The target is a bacterial transcriptional regulator of the TetR family.

Target sequence: MKNKIKEDRYHHGDLRYALIEKGIEIINLEGESNFSLRKVATRCGVSNAAPYAHFKNKEELLDAMRLHVIDQLAEELEKAKKEYYGTPDVLMKMGKSYVLFFYKYPIYHNFLFSKKNLKMDFSLEFTEKTENKALEILKKTALDIFDELKVSSKIIQDKIIAMWALVEGLTVIITMSDIKYDENWDKRIEEILNSVMIFDGNENLLEKVQ

Starting binder sequence: MSEEVKERLSKLDPEELRRKIRFFFWLMGSDEKTPDREIVERAYRKYFPEEIKAFGEEAFFAAAEEEIQEMLRR

Backbone model:
């Protein structure tokens, strides 16, 4: 028999937060077809009416769950950006923060990418109105650097896509539930990101130098 | 600021520095458009000022030149 749970968090904390976290757990374990406001209420140990104080319907809770994960990821990326701003490390450290965030919370990655709810915008335009502000933080940081480096606009988009593909590809790999890799991922993330940076030769620049 | 710089420099691995140099050249380089030398040198001065100060300008840019030539040779 499943009983109501009594936690100090509900007494001193935020039921909205608890509903969001339990919703993410339910989708990760049982899929979206088994997701409902009533099931989330039951798993939080509250009445079936309680979630309606925060969410009008299932879709509003799903939106809040998406924003909850994206906001936390954005916070981690902003911390890395602030710490490494103006150094040669900034993009790599932000990429590491992205990968490490989902390594620590793989259910967040599974939730975000189980549906095509994320809008991916690889245009060279910065937009503040986006449902994926974490990607926009990465893009803006890269664009600012490309502008300072006077990189041609013709290659900027490809560079952004390549860097994102590397970071997201590693994230997918390390969040797989049944991978066989006998290393400490936490220590390996930056090394792997660095090792895959493949560059094409630029004979014109070499001729100018010599 | 100063404390962050000291910690970063005390952990400076020559191979790690070379990887960062290669990454920045990759950011700038393309088969379609070759960055000129002045832009490359300005980028390294802007993003590696403490490394340049620590290793000396001539040594830093000699190492950067070696890395760039190696990247272009592959």
């Amino acid at each position: 028999m499943k009983n109501k749970i009594k936690e100090d968090r509900y007494h001193h904390g935020d039921l909205r937060y608890a509903l969001i976290e339990k919703g993410i757990e339910i989708i990760n374990l049982e899929g979206e077809s088994n997701f409902s406001l009533r099931k989330v209420a039951t798993r939080c140990g509250v009445s079936n009416a309680a979630p309606y104080a925060h969410f009008k319907n299932k879709e509003e809770l799903l939106d809040a769950m998406r924003l909850h994960v994206i906001d936390q990821l954005a916070e981690e990326l902003e911390k890395a950006k602030k710490e490494y701003y103006g150094t040669p490390d900034v993009l790599m450290k932000m990429g590491k923060s992205y990968v490490l965030f989902f390594y620590k919370y793989p259910i967040y990655h599974n939730f975000l990418f189980s549906k095509k709810n994320l809008k991916m915008d690889f245009s060279l335009e910065f937009t503040e109105k986006t449902e994926n502000k974490a990607l926009e933080i990465l893009k803006k940081t890269a664009l600012d650097i490309f502008d300072e480096l006077k990189v041609s606009s013709k290659i900027i988009q490809d560079k952004i896509i390549a860097m994102w593909a590397l970071v997201e590809g590693l994230t997918v790999i390390i969040t797989m539930s049944d991978i066989k890799y006998d290393e400490n991922w936490d220590k390996r993330i930056e090394e792997i990101l660095n090792s895959v940076m493949i560059f094409d030769g630029n004979e014109n620049l070499l001729e100018k130098v010599q | 600021m100063s404390e962050e710089v000291k910690e970063r420099l005390s952990k400076l691995d020559p191979e790690e520095l070379r990887r960062k140099i290669r990454f920045f050249f990759w950011l700038m380089g393309s088969d379609e458009k070759t960055p000129d030398r002045e832009i490359v040198e300005r980028a390294y001065r802007k993003y590696f000022p403490e490394e340049i100060k620590a290793f000396g300008e001539e040594a830093f840019f000699a190492a950067a030149e070696e890395e760039i030539q190696e990247m272009l040779r592959r």

All structures and outcomes described here are computed predictions, plausible but never checked by experiment.

## Variant 1

L9Y + F25Y made the modelled interaction much stronger. The starting design had no reliable placement on the target, whereas this variant settled into one. Y9, in the binder's first helix, lay against the target's Y84, T87 and D89 and hydrogen-bonded to D89, which a leucine side chain cannot do. Y25, in the second helix, rested on the target's F199. Either tyrosine may have driven the gain, and both were kept in the new baseline.

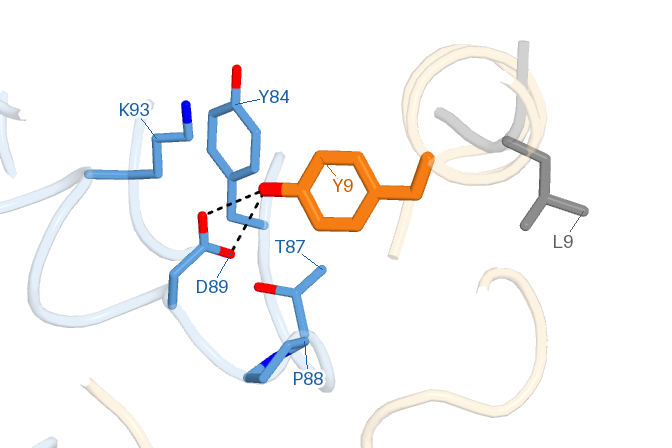
L9Y beside target residues Y84, T87, P88, D89 and K93, with the old side chain in gray, the new one in orange and the target's residues in blue. Only one of the repeated predictions is pictured each time, with dashes for its possible hydrogen bonds; the description keeps to bonds found in a majority of the models.

## Variant 2

F23L + F24V + W26M was expected to be a far weaker binder. All three edits removed aromatic rings from the second helix. F23 had lain against the target's D89, L91, M92 and M197, F24 against P88 and L149, and W26 against K159, M163, M197 and F199. The smaller replacements probably left this largely hydrophobic surface poorly filled, and the model could no longer place the binder with confidence. The baseline stayed.

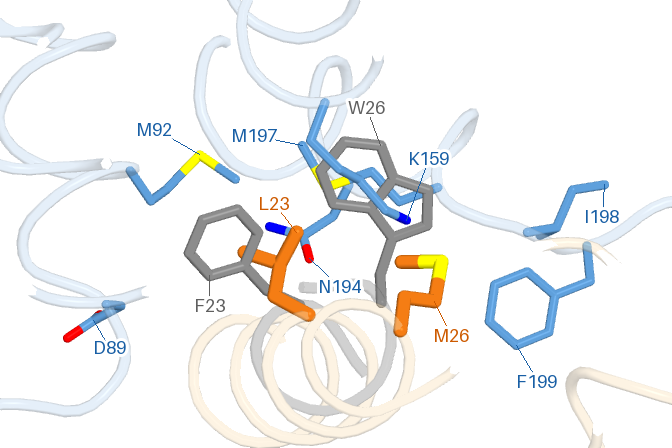
F23L and W26M, laid onto the baseline pose, near target residues M92, K159, M197 and F199.

## Variant 3

With R8E + G29A, the modelled interaction grew stronger. In the first helix, E8 kept the hydrogen bond that R8 had made to the target's Y84 and added a salt bridge to K93, so the reversed charge appeared to suit its neighbour. In the loop after the second helix, A29 preserved a backbone hydrogen bond to the target's K159, and its added methyl group gave it a contact with F199.

Elsewhere, the binder's Y9 reached the target's P88, and its E4 no longer sat near the like-charged E83, although its first two residues lost backbone hydrogen bonds. Both edits joined the baseline, their separate contributions unknown.

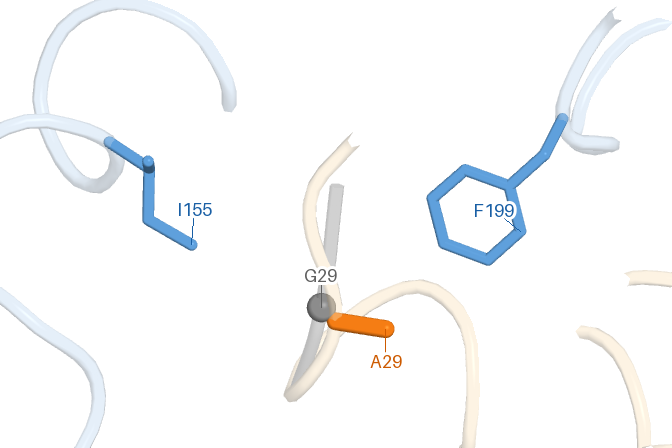
G29A with target residues I155 and F199.

## Variant 4

K20Q + F48Y + M71R weakened the modelled interaction sharply, leaving no dependable pose. K20, in the second helix, had formed a salt bridge with the target's D89, which neutral glutamine cannot reproduce. Loop residue F48 had touched the target's P88, and M71, in the last helix, its F199. The edits made both of these nonpolar contacts more polar. Any of the three could have done the damage, and none was kept.

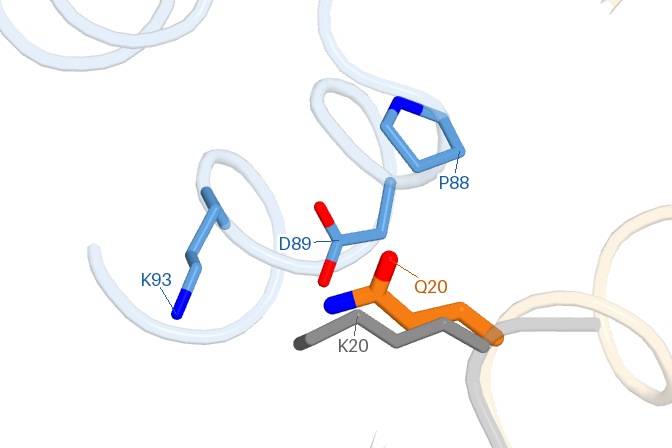
K20Q, laid onto the baseline pose, with target residues P88, D89 and K93.

## Variant 5

A much weaker binder was expected from D31V + R42S + M71F, which also lost a well-defined placement. The old contacts explain little of this. Loop residue D31 had been close to the target's like-charged D200, and R42, in the third helix, had only grazed E148 and K150. A rigid ring may have fitted against the target's F199 less well than the flexible M71, but that edit was not tested alone. The baseline was unchanged.

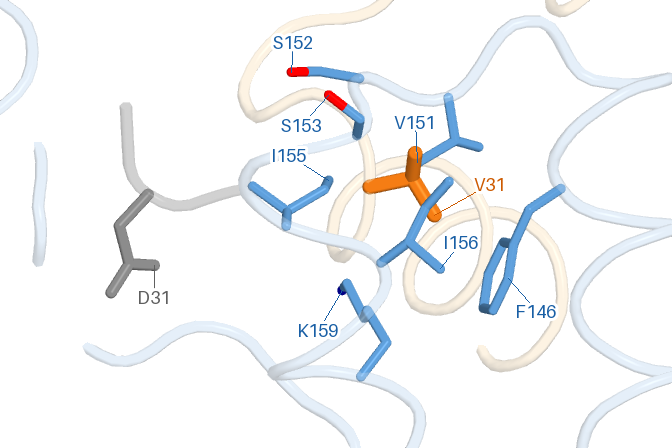
D31V, laid onto the baseline pose, near target residues F146, V151, I155 and K159.

## Variant 6

For M1L + W26V + S30L, the modelled interaction became far weaker. W26 had spanned the target's K159, A162, M163, M197, I198 and F199, with a backbone hydrogen bond to K159. V26 retained only the contact with F199, and the pose shifted. L1 still touched the target's T87, while L30 exchanged I155 for F146 and K159. The likeliest explanation is that a small branched side chain could not cover the surface occupied by tryptophan's broad ring system. The edits were dropped.

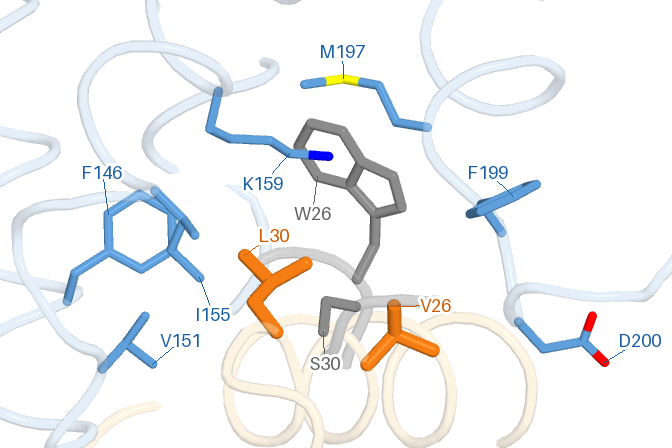
W26V and S30L among target residues F146, I155, K159, M197 and F199.

## Variant 7

S2T + F24L was expected to bind much more weakly. Position 2 had no stable contact with the target before or after, which points toward F24L. Phenylalanine had bridged the target's P88 and L149, but leucine reached only L149. The binder's first helix also loosened, with V5 leaving the target's Y84 and E8 losing its bonds to Y84 and K93. Hydrophobicity alone seemed insufficient at position 24, and the baseline stood.

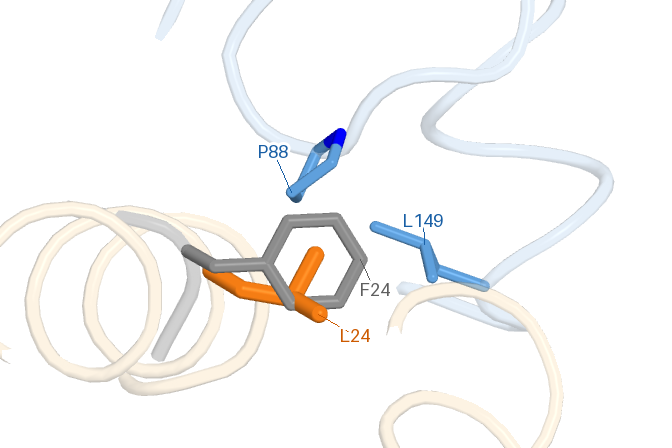
F24L with target residues P88 and L149.

## Variant 8

The modelled interaction was much weaker with K20L + D31P. L20 lay against the target's P88 and D89 but could not form the salt bridge to D89. Losing that bridge may have outweighed the relief of removing a positive charge near the target's K93. P31 only brushed the target's N202 and L205, and the binder's V5 and E8 again lost their hold on Y84. This pair was not carried forward.

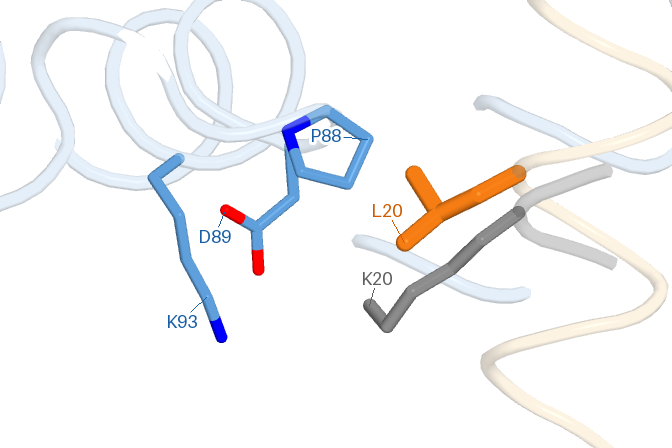
K20L with target residues P88, D89 and K93.

## Variant 9

F24L + E51M gave a far weaker modelled interaction, with no trustworthy pose. E51, in the fourth helix, had made only glancing contact with the target's P88, whereas F24 had rested on both P88 and L149. Together with variant 7, this suggested that the ring at position 24 mattered, although a cost from E51M could not be excluded. The baseline remained.

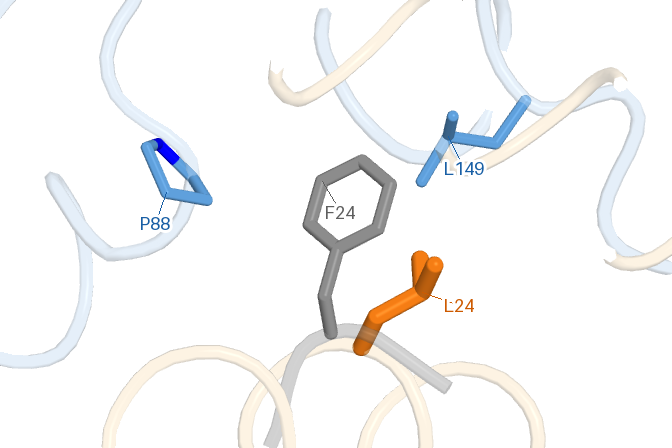
F24L, laid onto the baseline pose, with target residues P88 and L149.

## Variant 10

F23Y + E32K + Y47K was expected to be a much weaker binder, and its placement became uncertain. Y47, in the third helix, had covered the target's G86, P88, E148 and L149 and hydrogen-bonded to E148. Lysine might pair with that glutamate, but it offers no flat ring for the surrounding surface. F23Y added a hydroxyl where phenylalanine had met the target's M92 and M197, possibly an awkward place for a polar group. Loop residue E32 had no lasting contact. All three edits were discarded.

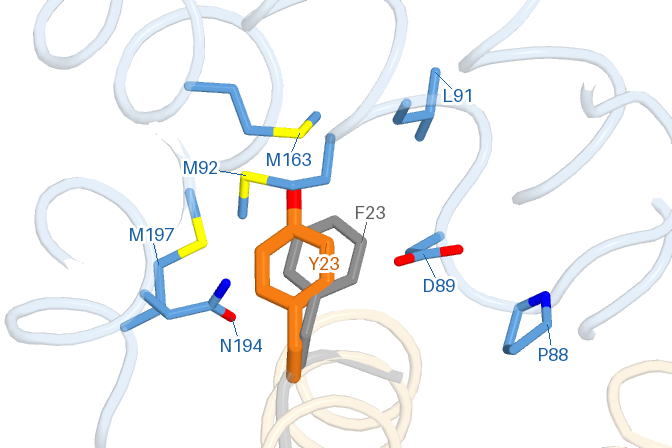
F23Y, laid onto the baseline pose, near target residues D89, L91, M92 and M197.

## Variant 11

Y47N + L72A greatly weakened the modelled interaction and left the binder without a settled position. Asparagine can form hydrogen bonds, but it is probably too short and polar to replace tyrosine across the target's P88, E148 and L149. L72, in the last helix, had only skimmed the target's N202, making Y47N the more plausible cause. Neither edit was retained.

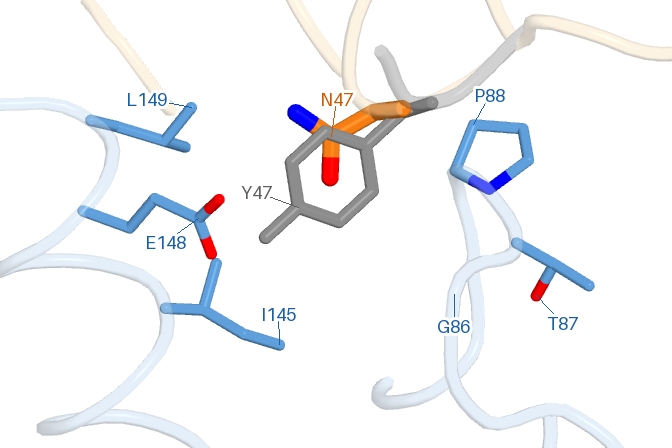
Y47N, laid onto the baseline pose, near target residues G86, P88, E148 and L149.

## Variant 12

With Y25M + Y47F, a weaker binder was expected. M25 still touched the target's F199. F47, lacking a hydroxyl, lost the hydrogen bond to the target's E148, and in a shifted pose it met T87, I145 and E148 while leaving G86, P88 and L149. The decline was smaller than in the variants with lysine or asparagine here. This fits the idea that both ring and hydroxyl help, although the accompanying edits differed. The baseline held.

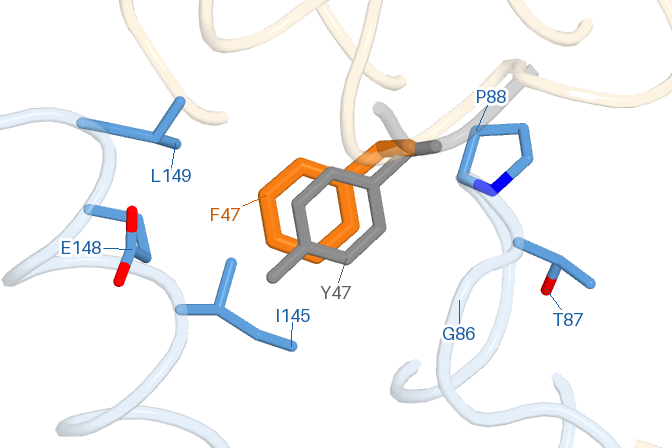
Y47F with target residues G86, T87, P88, I145, E148 and L149.

## Variant 13

S2T + D31P + K33D strengthened the modelled interaction. In the loop after the second helix, P31 replaced an aspartate that had been near the target's negative D200, and it made contact with F199. Proline may also have stiffened the loop. D33 hydrogen-bonded to the target's S152, whereas K33 had had no steady partner. T2 remained without a stable contact. Elsewhere, the binder's L27 reached the target's M163 and its L72 reached F199.

All three edits entered the baseline. S2T and D31P had each appeared in a poorer variant, which shows why an edit cannot be judged apart from its companions.

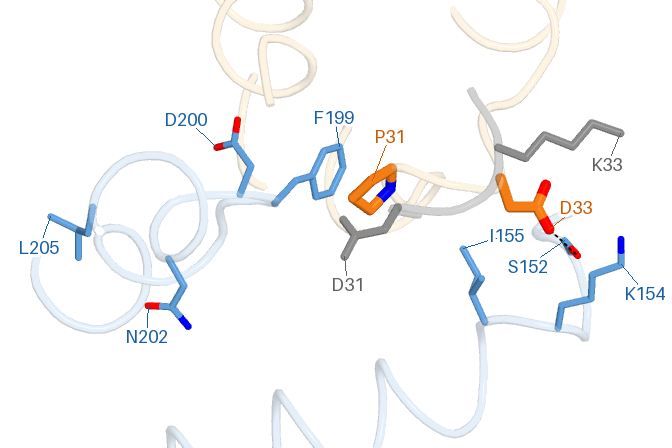
D31P and K33D near target residues S152, I155, F199 and D200.

## Variant 14

The modelled interaction fell off steeply with K20L + F24L. L20 again touched the target's P88 and D89 without a salt bridge. L24 this time kept P88 and lost L149, the reverse of variant 7, suggesting that leucine could reach either but not both. The binder's V5 and Y9 also came away from the target's Y84. The baseline was kept.

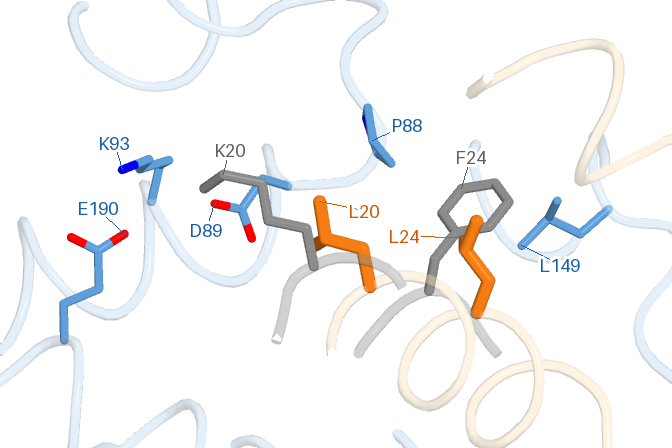
K20L and F24L near target residues P88, D89, K93 and L149.

## Variant 15

F23L + E51M was expected to bind far more weakly, and the model found no convincing placement. F23 had fitted against the target's D89, M92 and M197, and leucine probably filled that space less well. E51 had been marginal to the interface, but E51M was present in variant 9 too, so it may have shared responsibility. Both edits were set aside.

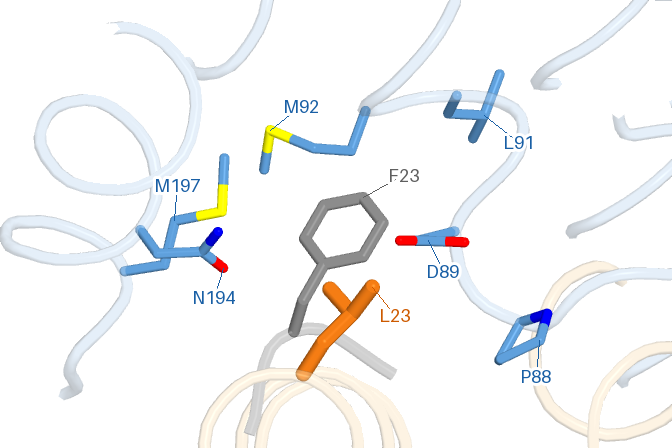
F23L, laid onto the baseline pose, near target residues D89, L91, M92 and M197.

## The design and its target

The best design overall was variant 13, carrying S2T + R8E + L9Y + F25Y + G29A + D31P + K33D. It had a confidently modelled interface and was expected to be a much stronger binder than the starting design.

Final binder sequence: MTEEVKEEYSKLDPEELRRKIRFFYWLMASPEDTPDREIVERAYRKYFPEEIKAFGEEAFFAAAEEEIQEMLRR

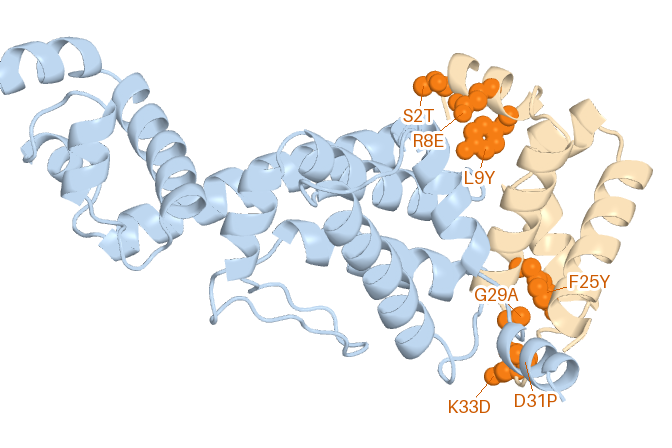
The final complex, with the target in pale blue, the binder in pale orange and the side chains that differ from the start as orange spheres.

The predictions favor a binder with large aromatic side chains at the centre of the interface: F23 against the target's M92 and M197, F24 across P88 and L149, and W26 over K159, M163 and M197. Beside them, Y9 and Y47 combine ring contacts with hydrogen bonds to the target's D89 and E148. The target's F199 is best surrounded by nonpolar groups, here from the binder's Y25, W26, A29, P31, M71 and L72.

Around this core, the predictions favor matched polar partners: the binder's K20 for the target's D89, E8 for K93 and D33 for S152. They argue against shrinking the central aromatics, removing the charge at position 20, replacing the tyrosine at 47 or, more tentatively, placing an acid near the target's D200. Because every variant combined edits, these preferences are inferences, best supported where the same position was changed repeatedly.